The target was N-acetylglutamate synthase from Actinomycetes, possibly a single domain of it.

Target sequence: MIDYDGRSFRNTGYPAGEDAPVGHYRQDGDLLWADFDGGPVRRGSLNGRVEPDGNLEFAYTMVLADGEVVAGRCWSTPEFLDDGRIRLNERWERYGAHADSGESALEEVRT

Starting binder sequence: MYVLEEDGFRVEVDVRAVPPRRRARRARYAYLAKAKLRDAETGESVATHYYLIRTNEENPDLDELAERAARWALAAR

Predicted complex (target, then binder):
């Protein structure tokens, strides 16, 4: 239903005007992938799938500004904003030595 | 390590210098702040936030940077 291809998303956990992670989403059918960087993230990537209702499930990896290597999983639920942009409400987990979980939100940004 | 307790939360912040990005033409120095937010009574982890703070200030007060990150983390809860 929802087409994420070519959309970009900014982490809303950052104050306006501050450098924040931005991801560039691609989609082919139910296949989802993206690259992201910004703020504390030097480089990140994710791969996963888009469910029929537009929910996302993916695994990600990233290298942080201090060189730390992080891997995890994320589940995202879309919400449409009044102007037609998408907000992604995320629940995530980190694996291994970084075992942790949390929530975050992303909002679509327009070029 | 910087610690702030407010509104029933405990925020622990570690700040360290990191290489600045080559494209950050207006900032000579960069710091990574790792802010862990916990419930002050139970100690349960609530969130972990990462912030890259850039500055041209020579020898900035690291506690001031940590406090900034702690307040951002509280606001983002």
């Amino acid at each position: 239903m929802i087409d994420y291809d070519g959309r970009s998303f900014r982490n809303t956990g950052y104050p306006a005007g501050e450098d924040a992670p931005v991801g560039h989403y691609r989609q082919d059918g139910d296949l989802l992938w993206a690259d992201f960087d910004g703020g504390p993230v030097r480089r990140g990537s994710l791969n996963g799938r888009v469910e029929p209702d537009g929910n996302l499930e993916f695994a990600y990896t990233m290298v942080l500004a201090d060189g730390e290597v992080v891997a995890g999983r994320c589940w995202s639920t879309p919400e449409f904003l009044d102007d037609g942009r998408i907000r992604l409400n995320e629940r995530w987990e980190r694996y291994g030595a970084h075992a942790d979980s949390g929530e975050s939100a992303l909002e679509e940004v327009r070029t | 390590m910087y610690v702030l307790e407010e509104d029933g939360f405990r925020v622990e912040v570690d700040v360290r210098a990191v290489p600045p990005r080559r494209r950050a033409r207006r900032a000579r120095y960069a710091y990574l702040a790792k802010a862990k937010l916990r419930d002050a009574e139970t100690g349960e982890s609530v969130a972990t936030h990462y912030y890259l703070i850039r500055t041209n200030e020579e020898n900035p007060d690291l506690d001031e940077l940590a406090e900034r990150a702690a307040r951002w983390a509280l606001a983002a809860r």

All structures and binding effects described here were predicted by computation, and none is an experimental finding.

## Step 1: R21N/Y50K/L52F

In the starting binder, the first template, loop residue R21 paired with target D37 and hydrogen-bonded to the V41 backbone. On the binder's fourth strand, Y50 lay against target P40 and L64 and hydrogen-bonded to R94 and, through its backbone, to Y14, while L52 rested on G39. The predicted interface was far worse than the template's. No reliable binding arrangement emerged, although losing an aromatic ring and putting lysine near target R94 were plausible causes.

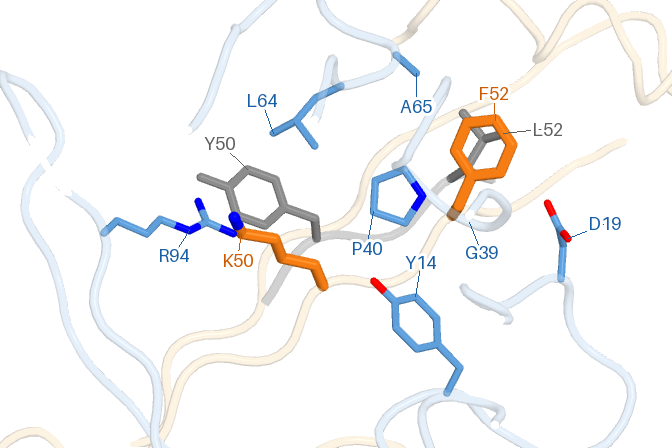
Y50K/L52F near target Y14, G39, P40, L64 and R94, with old side chains gray, new ones orange and target residues blue. In every panel, a dashed line is a polar contact in that particular model; a bond that most other predictions lack is treated as absent in the text.

## Step 2: K36R/T48A/H49N

Binder T48, on the fourth strand, hydrogen-bonded to target D100; neighboring H49 and third-strand K36 had no steady partners. With these changes made, binding was likely to be better, and the variant became the template. R36 formed a salt bridge with D100, the A48 backbone bonded to target R94, and binder S45 also reached D100. Y50 gained packing against target M62 and R94. Arginine's reach and alanine's small size may together have allowed a closer fit.

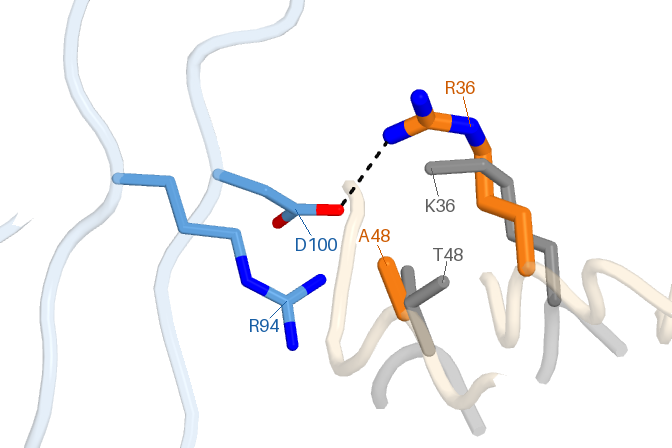
T48A/K36R beside target R94 and D100.

## Step 3: R22K/Y50L/Y51R

Binder Y50 now touched target P40, M62, L64 and R94, Y51 lay against target Y14, and loop residue R22 was unengaged. The changes were predicted to reduce affinity. R51 kept the Y14 contact and paired with target E18, but L50 lost M62 and R94. The new salt bridge apparently could not compensate for a smaller side chain lacking tyrosine's hydroxyl.

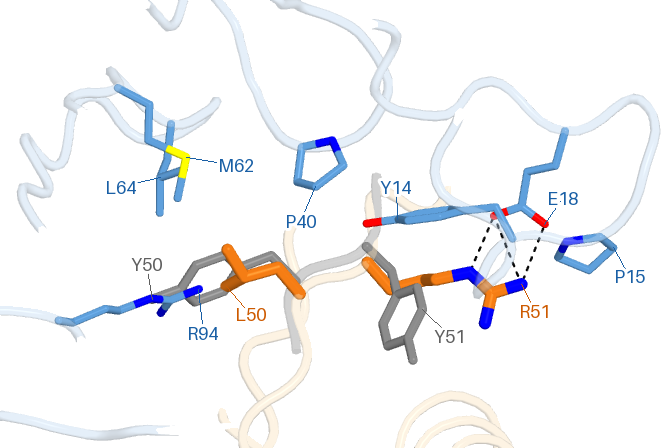
Y50L/Y51R with target Y14, E18, P40, M62, L64 and R94.

## Step 4: R22E/K34R/S45L

On the binder's third strand, K34 bridged target D66 and E68. Of the two loop residues, S45 bonded to target D100 and R22 had no partner. With these changes installed, the design was expected to be an inferior binder. R34 held neither carboxylate, and L45 merely leaned on D100. The lost polar bonds probably mattered, and retaining the positive charge at 34 had not preserved its pairing.

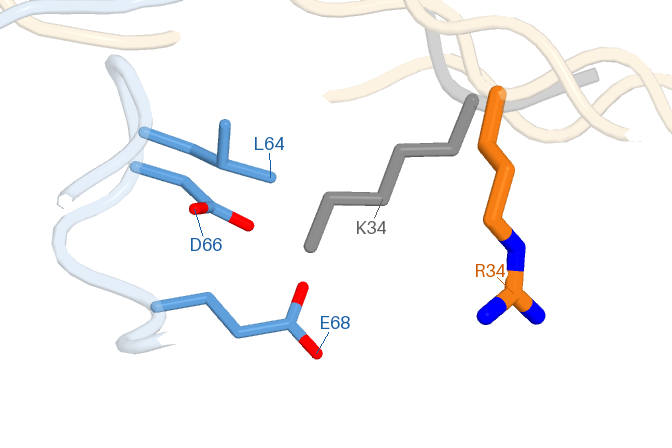
K34R near target L64, D66 and E68.

## Step 5: P20A/S45N/A73L

Binder S45 hydrogen-bonded to target D100, whereas loop residue P20 and helix residue A73 made no lasting target contacts. The modelled interface was better than the template's, and this design replaced it. N45 retained the D100 bond, and binder N49 began packing and hydrogen-bonding with target Y14. However, A20 and L73 stayed unengaged, binder R21 and A48 lost hydrogen bonds, and R21 sat near the like-charged target R42. The contacts did not clearly explain the gain.

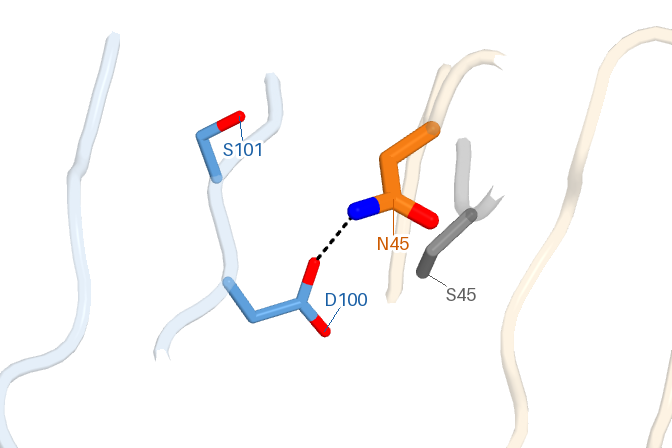
S45N beside target D100 and S101.

## Step 6: A47M/A48V/N49M

Along the binder's fourth strand, A47 was free, A48 rested on target W92, and N49 bonded to target Y14. Binding was likely to be poorer after these changes. M47 only grazed target E103, V48 remained on W92, and M49 covered G13 and Y14 without the hydrogen bond. Binder K34 lost both salt bridges and N45 its D100 bond, suggesting that the combined bulk disturbed the fit.

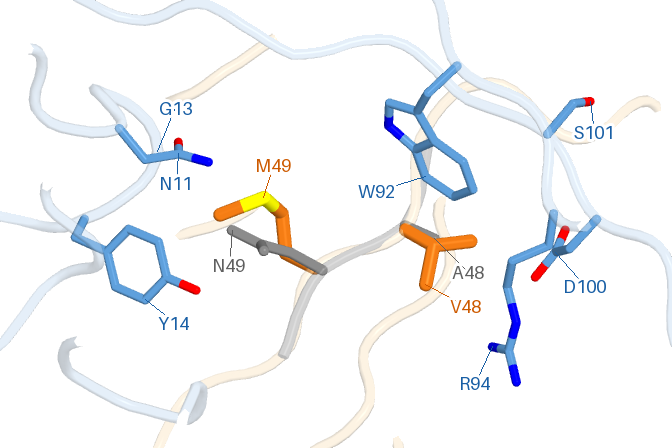
N49M/A48V among target G13, Y14, W92 and R94.

## Step 7: V18A/A48E/Y50W

Binder loop residue V18 touched target A65 and D66, A48 touched W92, and Y50 occupied the patch around P40, M62, L64 and R94. The set was predicted to reduce affinity greatly. A18 lost D66, and E48 paired with R94 but approached the negative D100. W50 extended to target V70 yet gave up the R94 hydrogen bond. Broader packing apparently did not offset the lost bond and the charge conflict.

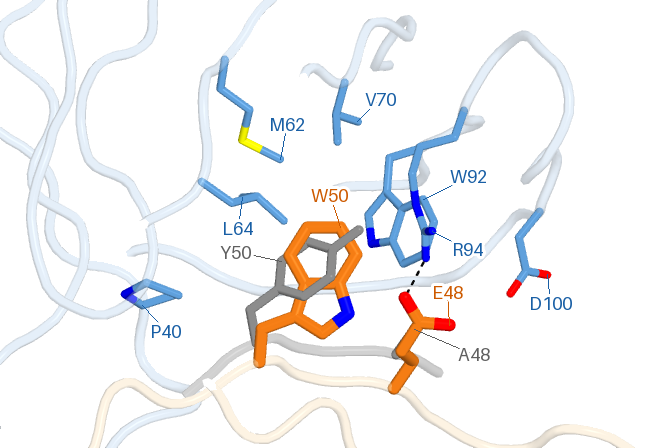
Y50W/A48E with target P40, M62, L64, V70, R94 and D100.

## Step 8: R21H/K34R/R77Q

Binder R21 lay against target R42, K34 paired with target D66 and E68, and terminal R77 was free. Carrying these changes, the design was expected to be a far inferior binder. H21 and Q77 found no partners, while R34 only brushed target H98 and D100, and Y50 slipped off M62. Losing the two salt bridges probably outweighed any relief of repulsion at R42.

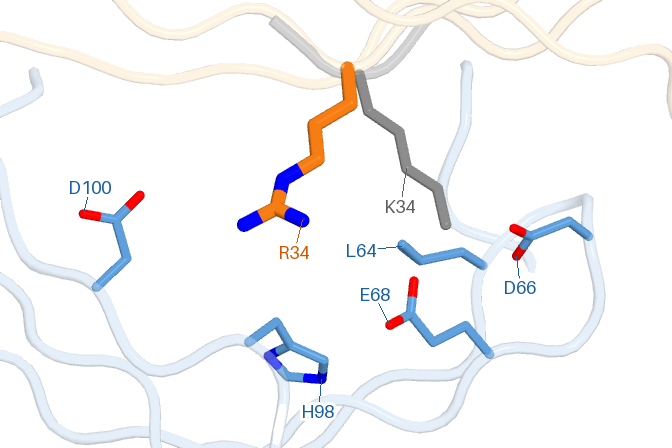
R34 replacing K34 amid target D66, E68, H98 and D100.

## Step 9: R21Q/R25K/Y50R

Binder R21 adjoined target R42, loop residue R25 had no partner, and Y50 packed on and bonded to target R94. The computed interface was far worse than the template's. R50 paired with target E68 but lost M62 and L64 and brought positive charge close to R94. The binder shifted, breaking the K34 bridge to E68 and the R36 bridge to D100. This largely nonpolar patch seemed ill suited to a cation.

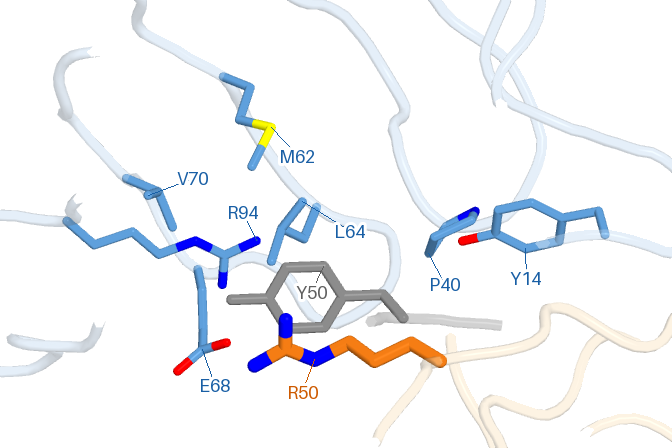
Y50R near target M62, L64, E68 and R94.

## Step 10: P19L/L32V/R77V

Binder L32, on the third strand, packed against target P40 and D66; loop residue P19 grazed target A65, and R77 was free. With these changes, binding was likely to be poorer. L19 and V77 made no steady contacts, and V32 touched A65 and D66 but not P40. Valine was probably too short to span the same surface.

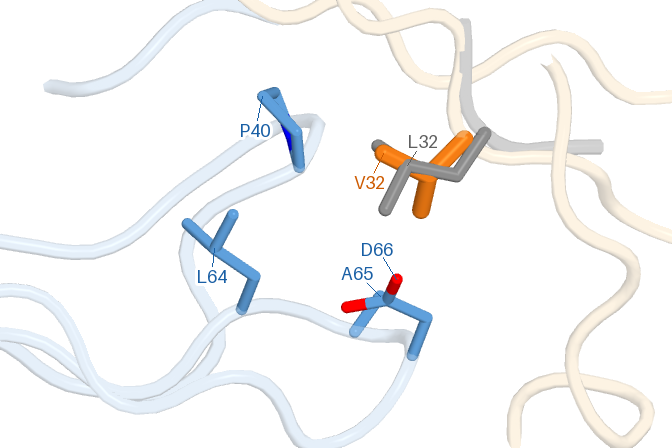
L32V with target P40, A65 and D66.

## Step 11: R16Y/R36F/N49D

Binder R16, on the second strand, lay against target D66, R36 paired with D100, and N49 bonded to Y14. These changes were predicted to be affinity-reducing. Y16 gained a hydrogen bond to D66, but F36 scarcely reached target R94 and D100, and D49 kept only its packing on Y14. Phenylalanine's inability to pair with a carboxylate was a likely contributor.

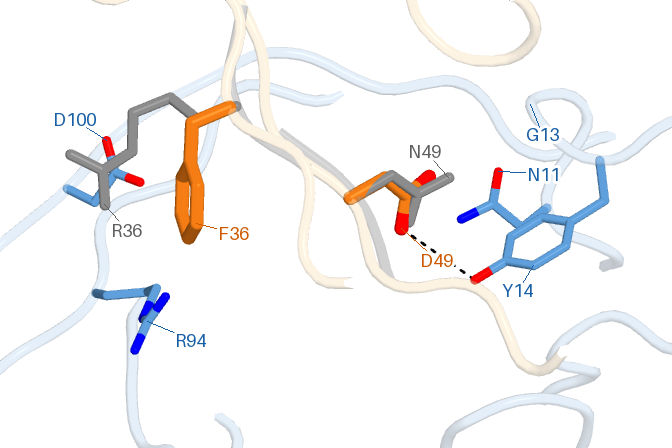
N49D/R36F near target Y14, R94 and D100.

## Step 12: R25I/L32F/A48E

Binder L32 touched target P40 and D66, A48 touched W92, and R25 was unengaged. With this set installed, the design was expected to be an inferior binder. F32 spread onto target L64 and A65, while E48 again paired with R94 close to D100. Binder K34 lost D66 and neared R94, N45 lost D100, and Y50 lost M62. The larger side chains may have displaced useful neighbors.

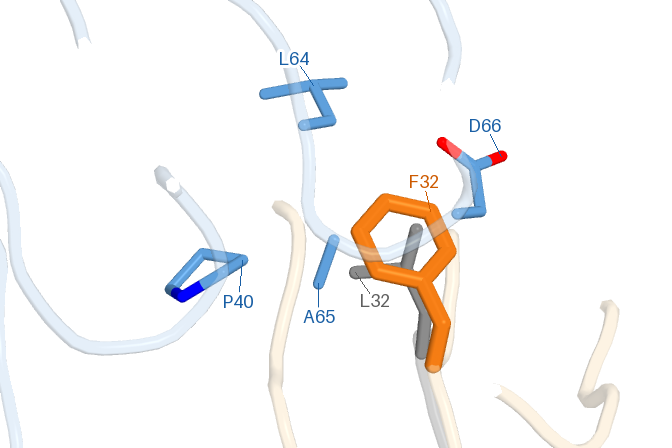
L32F against target P40, L64, A65 and D66.

## Step 13: N45Y/A48P/R54L

Binder N45 bonded to target D100, A48 rested on W92, and fourth-strand R54 formed a salt bridge with target D19. The predicted interface was far worse than the template's. The binder had no dependable placement, so the cause remained uncertain. Proline lacks a backbone NH and may have distorted the strand, and leucine could not supply the salt bridge.

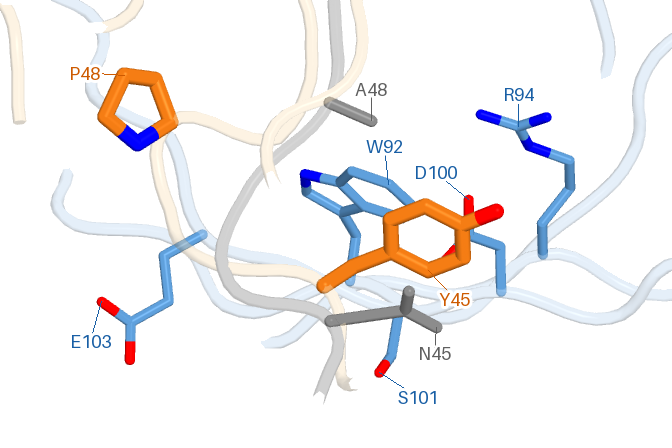
A48P/N45Y laid onto the template's pose, near target W92, R94 and D100.

## Step 14: R21W/L32V/R54K

Binder R21 lay beside target R42, L32 on P40 and D66, and R54 paired with target D19. Binding was likely to be far poorer once these were changed. W21 had no partner, V32 again missed P40, and K54 hardly reached D19. Binder V18 also lost D66. Shortening the side chains at 32 and 54 plausibly loosened both sites.

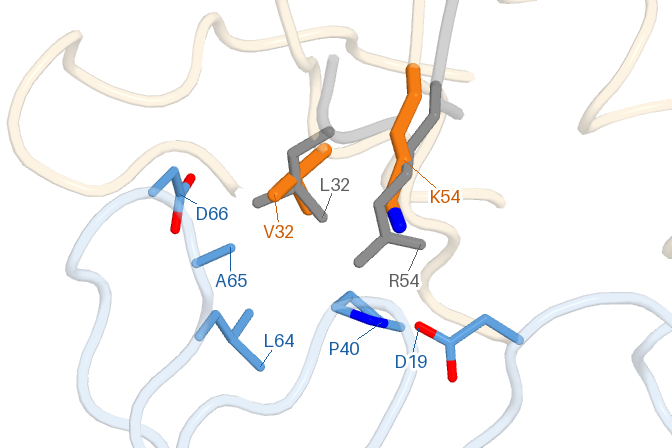
L32V/R54K with target D19, P40, A65 and D66.

## Step 15: A47S/N49M/E58P

Binder N49 packed on and bonded to target Y14, while A47 and loop residue E58 had no steady contacts. The changes were predicted to enhance affinity and were carried into the template. S47 and the backbone of binder V46 hydrogen-bonded to the target's E103 backbone. M49 spread across target N11, G13 and Y14, Y51 bonded to the G13 backbone, and P58 remained unengaged. Since N49M had also appeared in step 6, its small neighbors here may have mattered, letting the binder's strand meet the target's.

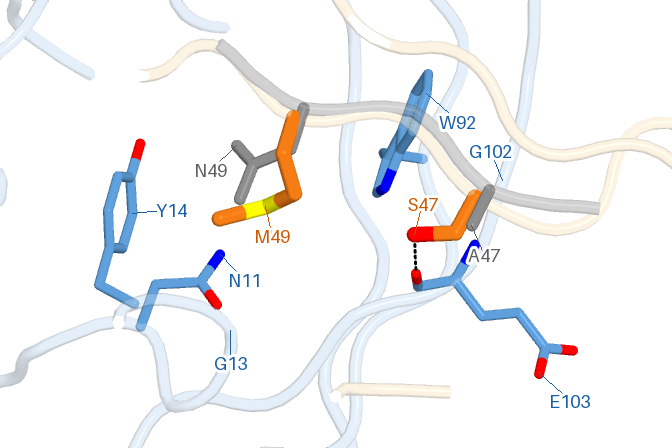
N49M/A47S with target N11, G13, Y14 and E103.

## Step 16: R36K/Y51F/R54N

Binder R36 and R54 paired with target D100 and D19, respectively, and Y51 lay on Y14 while bonding to the G13 backbone. With these changes installed, the design was expected to be an inferior binder. K36 kept the salt bridge but not the packing, F51 lost the G13 bond, and N54 lost D19. Binder M49 also left N11. Removing a hydroxyl and a charge probably cost useful polar anchors.

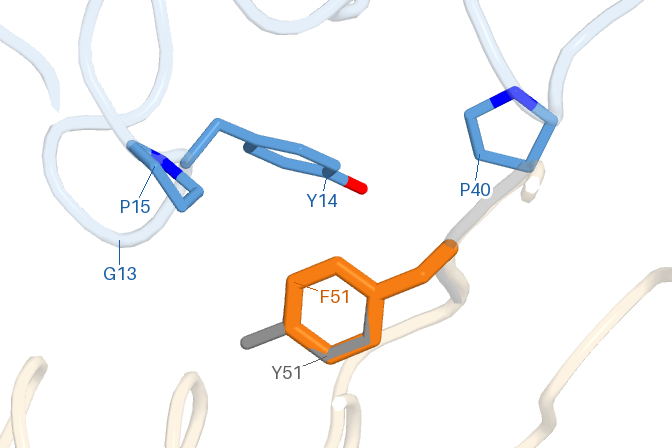
Y51F beside target G13, Y14 and P15.

## Step 17: K34R/M49S/W72R

Binder K34 bridged target D66 and E68, M49 covered N11, G13 and Y14, and helix residue W72 packed on P15 and E18. The modelled interface was far worse than the template's. R34 held E68 and bonded to the target's H98 backbone, but lost D66 and approached R94. S49 only skimmed Y14, R72 exchanged packing for a salt bridge to E18, and binder Y51 and A76 left G13. Uncovering this target loop was a likely cause.

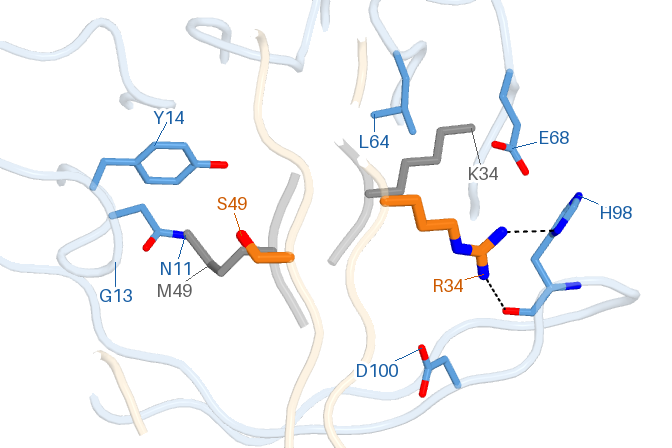
K34R/M49S among target G13, Y14, E68 and H98.

## The resulting design

The best design came from step 15 and carried P20A/K36R/S45N/A47S/T48A/H49M/E58P/A73L relative to the start. Its predicted binding was far better than the starting binder's, with a confidently modelled interface.

Final binder sequence: MYVLEEDGFRVEVDVRAVPARRRARRARYAYLAKARLRDAETGENVSAMYYLIRTNEPNPDLDELAERAARWLLAAR

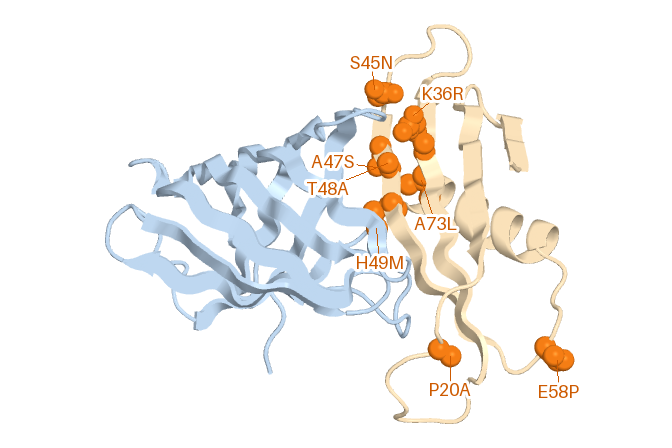
The whole final complex, with the target pale blue, the binder pale orange and side chains differing from the start as orange spheres.

## What the predictions favored

No change was tested alone, so these preferences were inferences. The binder's fourth strand carried much of the interface. The predictions favored tyrosine at 50, packing on target P40, M62 and L64 and bonding to R94, with small residues before it: serine at 47 for the E103 backbone and alanine at 48 against W92. Binder M49, Y51, W72 and A76 covered the target's G13–P15 loop, while V18, L32 and L52 supplied nonpolar contacts around P40 and D66.

The target's acidic residues favored particular cations: lysine at binder position 34 for D66 and E68, and arginine at 36 for D100 and at 54 for D19. Binder R16 also paired with D66.

The predictions disfavored every set that replaced Y50 or R54, put arginine at 34, resized L32, or placed glutamate, valine or proline at 48. Sets replacing R21 also fared badly, despite its unexplained position beside target R42. New contacts gained at the expense of established ones generally brought no predicted benefit.